Target, a DUF1543 domain-containing protein from Rickettsia: MKFFENQNNNKPKLFIFYLGGKIDKCNIEIHDVIFVVGQTDIEIANKIKEKWIGNIKSLHIDSWFMIENVDGFEIEVNQGKLKSTSNNLFFVNLGYYLQGIFGESHFMTLTVAKSRAEAIKIARNKLFANHQMLHTDNIYDIDECIRIEQIENYHISLKYTGTAKLNAISNGYQKLSY

Starting design, a 72-residue minibinder: MKSFEERVSELLRREPNVLPFRIVDEPDYKLVGILYRKGGKTRLVILIVHRREGDTDEDQFRRMRRMIEEVL

Backbone model:
């Protein structure tokens, strides 16, 4: 498992992980999204294990990335509390149903917004823009809306850049070493 | 004279690798979803320009155009 190119002298970075694994008596895997701040691969891996509630031997990562850029803002991780700004980072999970497809589908996104209500609205518009190619019912549930402002003793701040820099998303099953 | 949606549509229709796209024009932000081909792969990107203090409509269009140019 490699989250940093170099294990030395990294500044603290914010990560998002889509975790999967088994829990007794469930017919299908459970999944969760977690946010972790760390400076080394070992630190990150240990924090993932601490947050996982399922069977440790079944624990795996389905997706992850370092959250560096969202909506034209650069994401900064700070030890001390900084001045409040009008914009905040949010994680939004929307549920929806596709005609003819069994089960609820989910659209998970990060967004920058001035409020929870704005974050949800932007997320709905991102989903709508994403499904331009897909024929879908427009039934949307708000499963989660999480304001990401503090992880442990770290504070998250935003720096406007106005660029379309994308995060390097890693998709695909990766077993977390035990 | 031309709306944000019209200007972005004109820009994207001229791009040979752009497939369908969608534009959302809200008071506080502009959002564009683009399906495009690059490097033999089909990719989807969602771009957003938040209104900043003092922004004109031209400022928002220029930022969106810059983002599109960076991606495509």
């Amino acid at each position: 498992m490699k989250f940093f190119e170099n294990q030395n002298n990294n500044k603290p970075k914010l990560f998002i992980f889509y975790l999967g694994g088994k829990i007794d008596k469930c017919n299908i895997e459970i999944h969760d999204v977690i946010f972790v701040v760390g400076q080394t691969d070992i630190e990150i891996a240990n924090k993932i294990k601490e947050k996982w509630i399922g069977n440790i031997k079944s624990l795996h990562i389905d997706s992850w990335f370092m959250i560096e850029n969202v909506d034209g803002f650069e994401i900064e991780v700070n030890q001390g509390k900084l001045k409040s700004t009008s914009n905040n980072l949010f994680f939004v999970n929307l549920g929806y149903y596709l005609q003819g497809i069994f089960g609820e589908s989910h659209f998970m996104t990060l967004t920058v917004a001035k409020s929870r209500a704005e974050a949800i609205k932007i997320a709905r518009n991102k989903l709508f823009a994403n499904h331009q190619m897909l024929h879908t019912d427009n039934i949307y549930d708000i499963d989660e809306c999480i304001r990401i402002e503090q992880i442990e003793n770290y504070h998250i701040s935003l720096k406007y850049t106005g660029t379309a820099k994308l995060n390097a998303i890693s998709n695909g099953y990766q077993k977390l070493s035990y | 004279m031309k709306s944000f949606e019209e200007r972005v549509s004109e820009l994207l229709r001229r791009e040979p690798n752009v497939l369908p796209f969608r534009i959302v024009d809200e008071p506080d932000y502009k959002l564009v979803g683009i399906l495009y081909r690059k490097g033999g792969k089909t990719r989807l990107v969602i771009l957003i320009v938040h209104r900043r203090e003092g922004d004109t409509d031209e400022d928002q269009f220029r930022r969106m155009r810059r983002m599109i140019e960076e991606v495509l």

The site on the target includes a helix from Glu118 to Ala129, the loop after it, a patch around Asp71, Phe73 and Val112, and a stretch from Tyr160 to Leu166. The binder faces it with three strands, the adjoining loops and its second helix. All structures and binding effects here are computed, so they are plausible estimates rather than measurements.

## Step 1: L31I

Leu31, on the binder's second strand, touches the target's Asn125 and Lys126. The isoleucine variant is a better predicted binder and becomes the baseline. Ile31 keeps only Asn125, while binder Glu70 gains a hydrogen bond to target Thr163. The local contacts do not explain the gain, though β-branched residues generally suit strands.

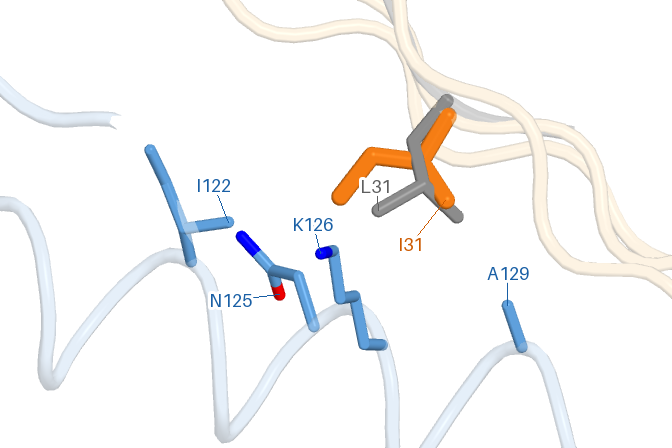
L31I beside target Ile122, Asn125, Lys126 and Ala129, with the old side chain gray, the new one orange and the target blue. Each close-up shows one of several predicted models, with close polar atoms joined by dashes; the text goes by what most predictions agree on, which may be fewer bonds.

## Step 2: F21I

Phe21, on the first strand, grazes the target's His131. The edit ranks worse and is dropped. Ile21 reaches target Gln132, but binder Val24 and Ile46 lose target Phe128 and Asn130, respectively. Removing the ring may shift how the sheet sits.

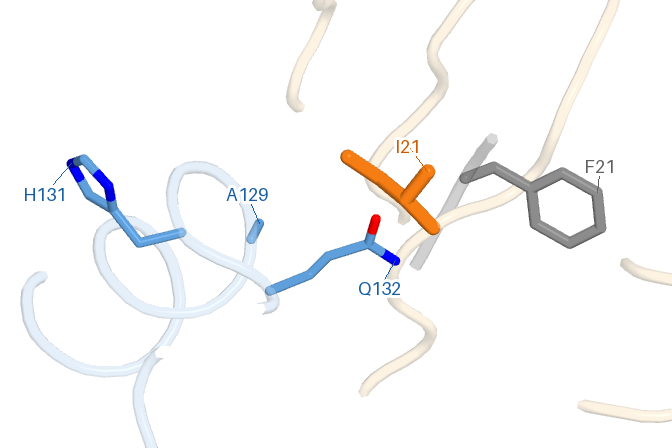
F21I near target Ala129, His131 and Gln132.

## Step 3: R52F

Arg52, in a binder loop, rests against the target's Tyr160. Phenylalanine comes out ahead in the prediction and is kept. It touches both Tyr160 and Phe73 of the target, and binder Arg63 gains a hydrogen bond to Tyr160. A nonpolar ring probably suits this aromatic patch better than a charged chain.

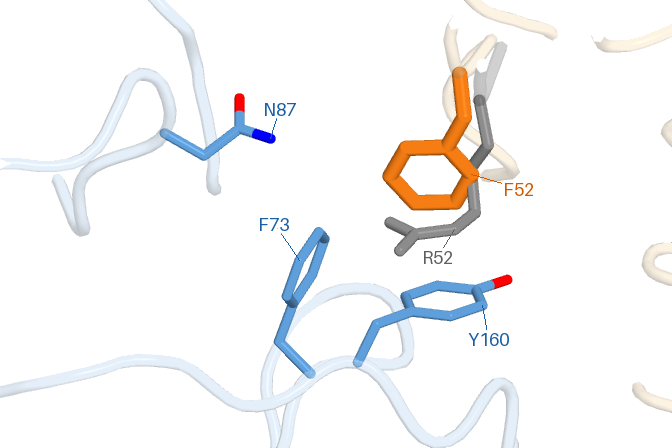
R52F with target Phe73, Asn87 and Tyr160.

## Step 4: M67L

Met67, on the binder's second helix, lies against target Gly162 and Ala164. Leucine is predicted to weaken binding, so methionine stays. Leu67 trades Gly162 for Thr163, and binder Glu70 loses its hydrogen bond to Thr163. An unbranched, flexible chain may fit this loop more easily.

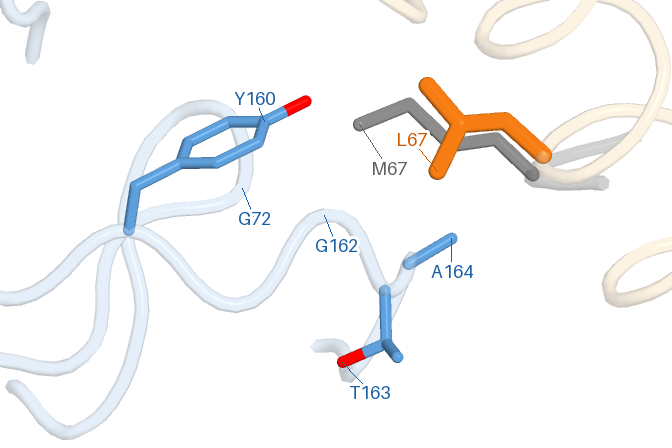
M67L with target Tyr160, Gly162, Thr163 and Ala164.

## Step 5: Y29L

Tyr29, on the second strand, touches target Ile122 and hydrogen-bonds to Asn125. The variant is a poorer predicted binder and is set aside. Leucine reaches both residues but cannot make that bond, a likely cause. Binder Arg63 also loses its bond to target Tyr160.

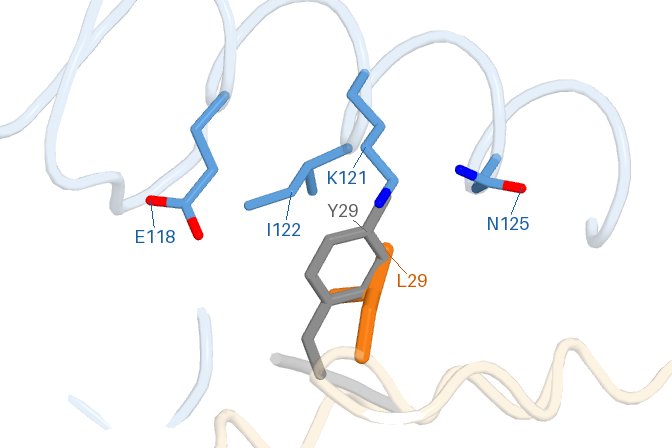
Y29L with target Glu118, Lys121, Ile122 and Asn125.

## Step 6: R22V + L47Y

Arg22, on the first strand, lies along target Phe128, Ala129 and His131. It hydrogen-bonds to the Phe128 backbone and, through its own backbone, to His131. Leu47, on the third strand, just brushes target Ala164. The pair ranks far worse and is discarded. The prediction yields no reliable placement, so new contacts are unknown. Lost arginine contacts or crowding by tyrosine could be responsible.

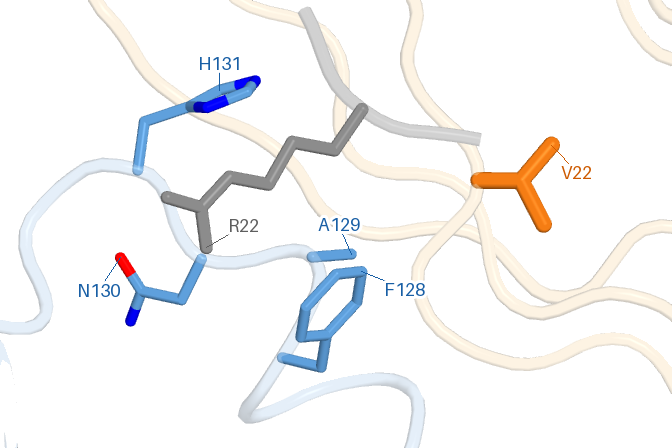
R22V, overlaid on the earlier design's pose, with target Phe128, Ala129, Asn130 and His131.

## Step 7: R22Y + I48G

Arg22 changes along with Ile48, a third-strand residue touching target Asp71 and Ile122. This variant falls far behind in the prediction and is dropped. Tyr22 touches target Phe128, Ala129 and Gln132 but lacks the arginine's hydrogen bonds. Gly48 makes a backbone hydrogen bond to Asp71 but gives up Ile122, and glycine tends to destabilize strands. Either edit could account for the loss.

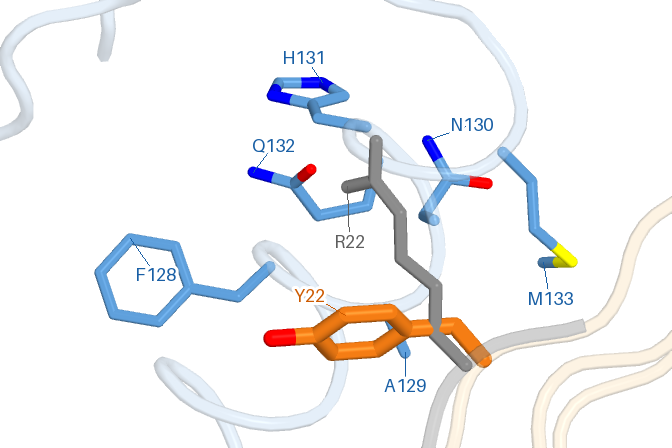
R22Y with the target stretch from Phe128 to Met133.

## Step 8: P20E + L44H

Pro20, on the first strand, makes a backbone hydrogen bond to target His131, and Leu44, on the third, touches target Asn130. Together the edits are predicted to strengthen binding, and both enter the baseline. Glu20 rests against His131, while His44 keeps Asn130 and hydrogen-bonds to the target's Ala129 backbone. Polar side chains plausibly suit this helix end, though neither edit is tested alone.

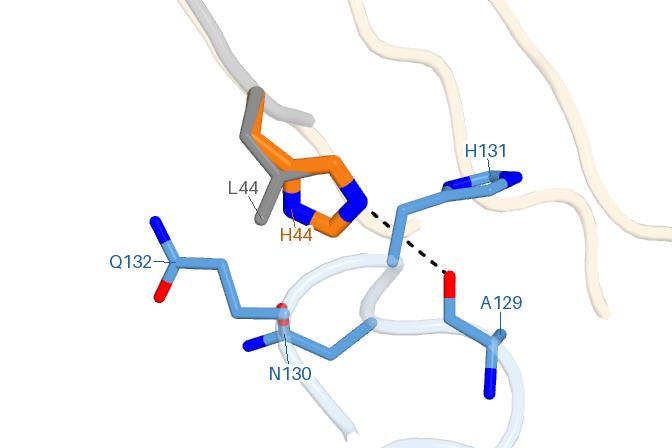
L44H with target Ala129, Asn130, His131 and Gln132.

## Step 9: L35R + Y36F

Neither second-strand residue has a lasting contact with the target. The ranking is essentially unchanged, and the baseline stands. Arg35 only skims target Gln132, and Phe36 makes no stable contact.

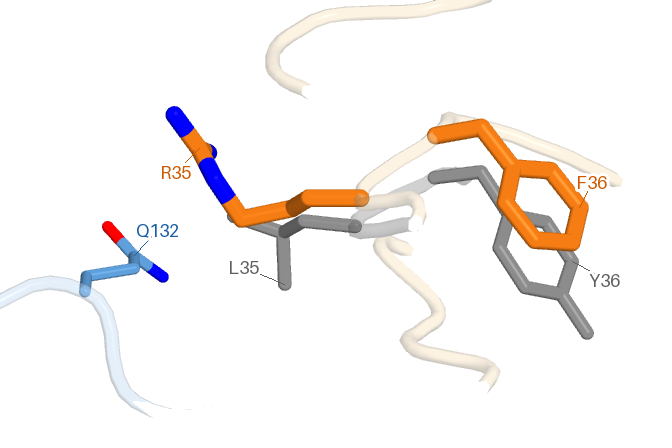
L35R + Y36F near target Gln132.

## Step 10: E70S

Glu70, on the second helix, touches target Thr163 and Ala164, hydrogen-bonding to the former and to the backbone of the latter. Serine ranks worse and is not kept. It only grazes Ala164 and is probably too short to make those bonds.

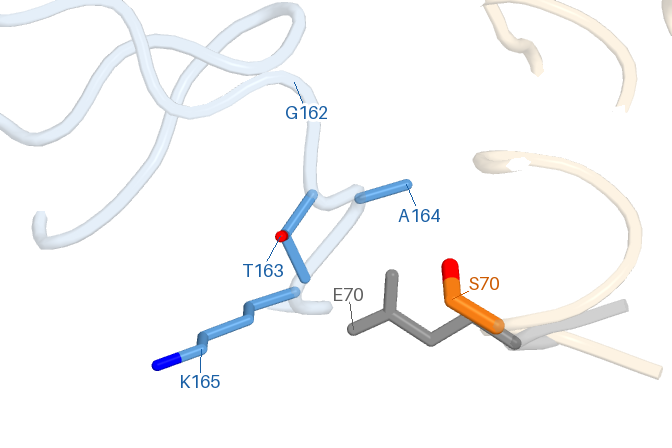
E70S with target Gly162, Thr163, Ala164 and Lys165.

## Step 11: D28N + R43K

Asp28, in a binder loop, sits near the like-charged target Glu118, while third-strand Arg43 has no consistent target contact. The pair comes out level in the prediction and is not adopted. Asn28 removes the charge pairing but hardly meets Glu118, and Lys43 stays off the interface.

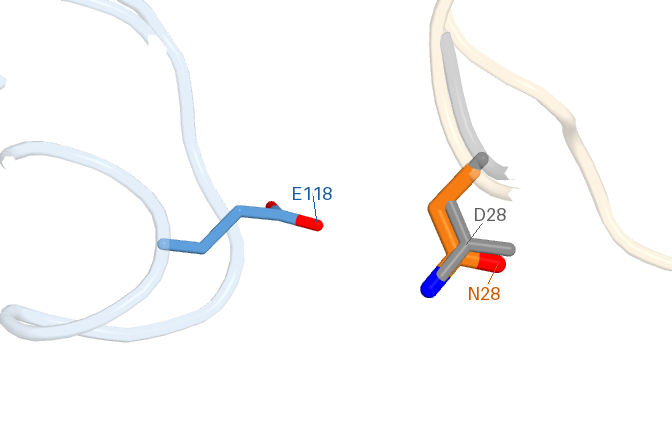
D28N beside target Glu118.

## Step 12: E69R

Glu69, on the second helix, does not engage the target. Reversing its charge leaves predicted binding about the same, so glutamate stays. Arg69 finds no partner either, which probably explains the indifference.

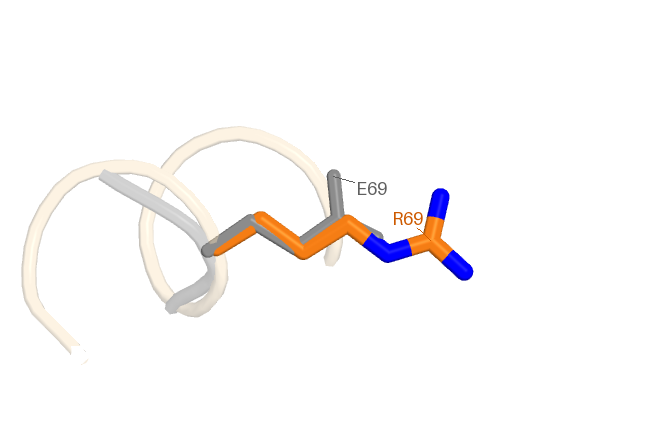
E69R, with no target residue close enough to draw.

## Step 13: L35R

Leu35, which has no stable target contact, now changes alone. The variant ranks about even with the baseline and is not retained. Here Arg35 also makes no lasting contact, suggesting a position outside the interface.

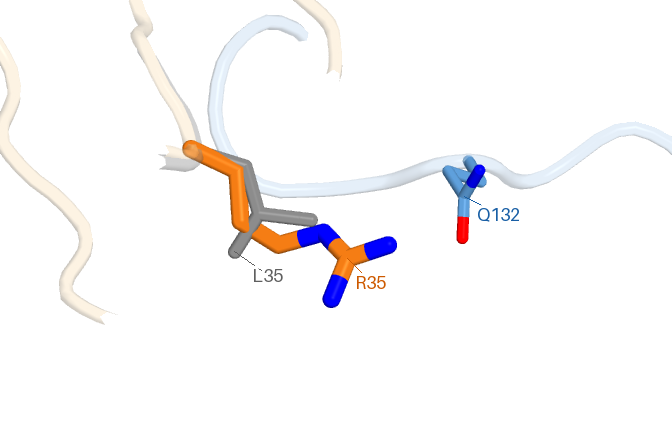
L35R near target Gln132.

## Step 14: L19E

Leu19, on the first strand, has no regular target partner. Glutamate makes no clear difference to the prediction, and the baseline holds. The added charge likewise stays clear of the target.

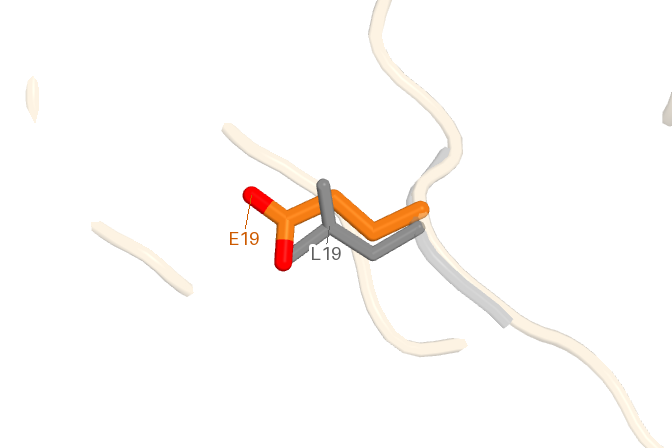
L19E, with no target residue within drawing range.

## Step 15: E20N + F52I

Binder Glu20 touches target His131, and Phe52 spans target Phe73 and Tyr160. The double variant is a poorer predicted binder and is dropped. Asn20 keeps His131, but Ile52 reaches only Tyr160. Binder His50 picks up Phe73 and a hydrogen bond to target Asp71, while Glu70 loses its bond to target Thr163. Losing the ring is a plausible cause, consistent with step 3, though E20N may contribute.

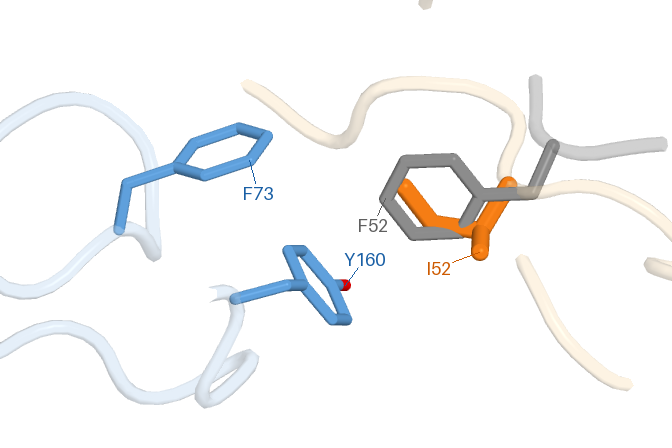
F52I with target Phe73 and Tyr160.

## Step 16: D28N + K38E

Asp28, near target Glu118, changes with second-strand Lys38, which lies off the interface. Predicted binding holds roughly steady, and neither edit is kept. Asn28 again only brushes Glu118, and Glu38 gains no partner.

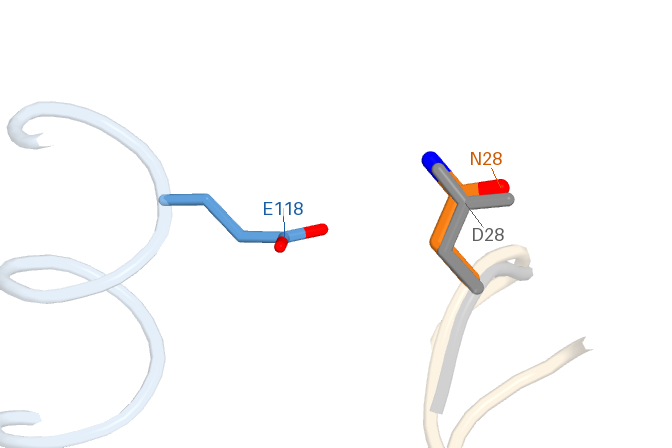
D28N next to target Glu118.

## Step 17: D28N

The edit at Asp28, beside target Glu118, is now made alone. It ranks about the same, so aspartate remains. Asn28 has only a marginal contact, and any repulsion it relieves is probably weak.

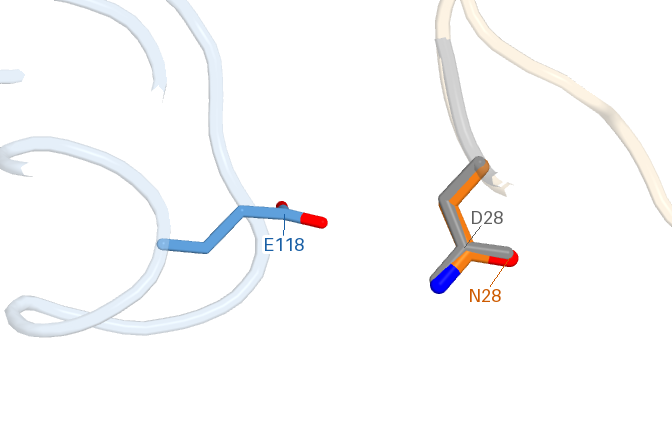
D28N and target Glu118.

## Step 18: V45L + R63L

Val45, on the third strand, grazes target Leu166. Arg63, on the second helix, lies against target Tyr160 and hydrogen-bonds to it. The pair comes out behind in the prediction and is discarded. Leu45 still only skims Leu166, while Leu63 leaves Tyr160 for Gly162. Binder Arg66 gains a hydrogen bond to the Gly162 backbone, but Glu70 loses its bond to target Thr163. The lost polar contacts may explain the result, although the edits are not separated.

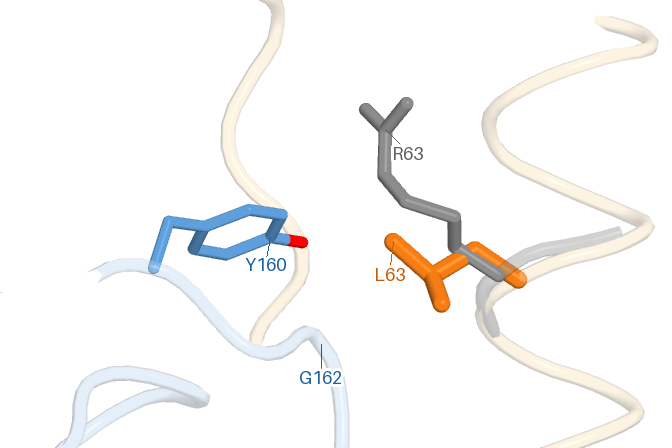
R63L with target Tyr160 and Gly162.

## What the predictions favor

The best design carries L31I + R52F + P20E + L44H. It ranks far better than the start, and its interface is predicted with confidence.

Final design: MKSFEERVSELLRREPNVLEFRIVDEPDYKIVGILYRKGGKTRHVILIVHRFEGDTDEDQFRRMRRMIEEVL

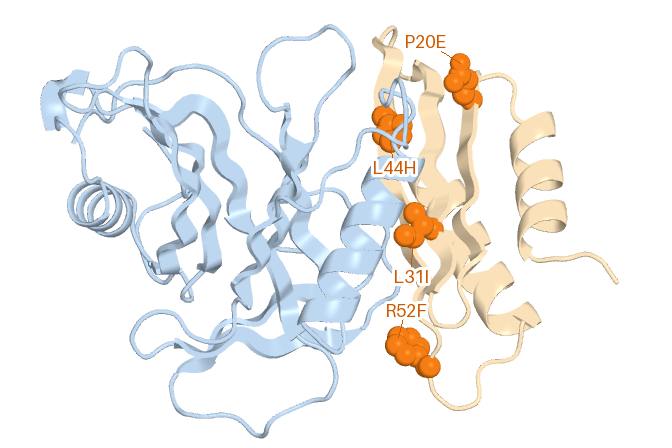
The whole final complex, with the target pale blue, the binder pale orange and the side chains that differ from the start as orange spheres.

Along the target's helix, the predictions favor tyrosine at binder position 29, hydrogen-bonded to Asn125, and isoleucine at 31, with Val24, Ile46 and Ile48 supplying nonpolar contact. Around the helix end and His131, they favor Phe21 and hydrogen-bond donors that reach the target's backbone, namely Arg22 and His44, accompanied by Glu20. The evidence for positions 20, 22, 44 and 48 comes only from paired edits.

At the target's Phe73 and Tyr160, an aromatic ring at binder position 52 is preferred. Arg63 bonds to Tyr160, though it too changes only in a pair. The target loop from Gly162 to Ala164 favors flexible methionine at 67 and a long hydrogen-bond acceptor, glutamate, at 70.

The edits to avoid are those that remove the rings at 21, 29 or 52, branch the chain at 67, shorten it at 70, or give up the hydrogen bonds of Arg22 or Arg63. Neutralizing Asp28 and changing charges away from the interface bring no clear predicted benefit.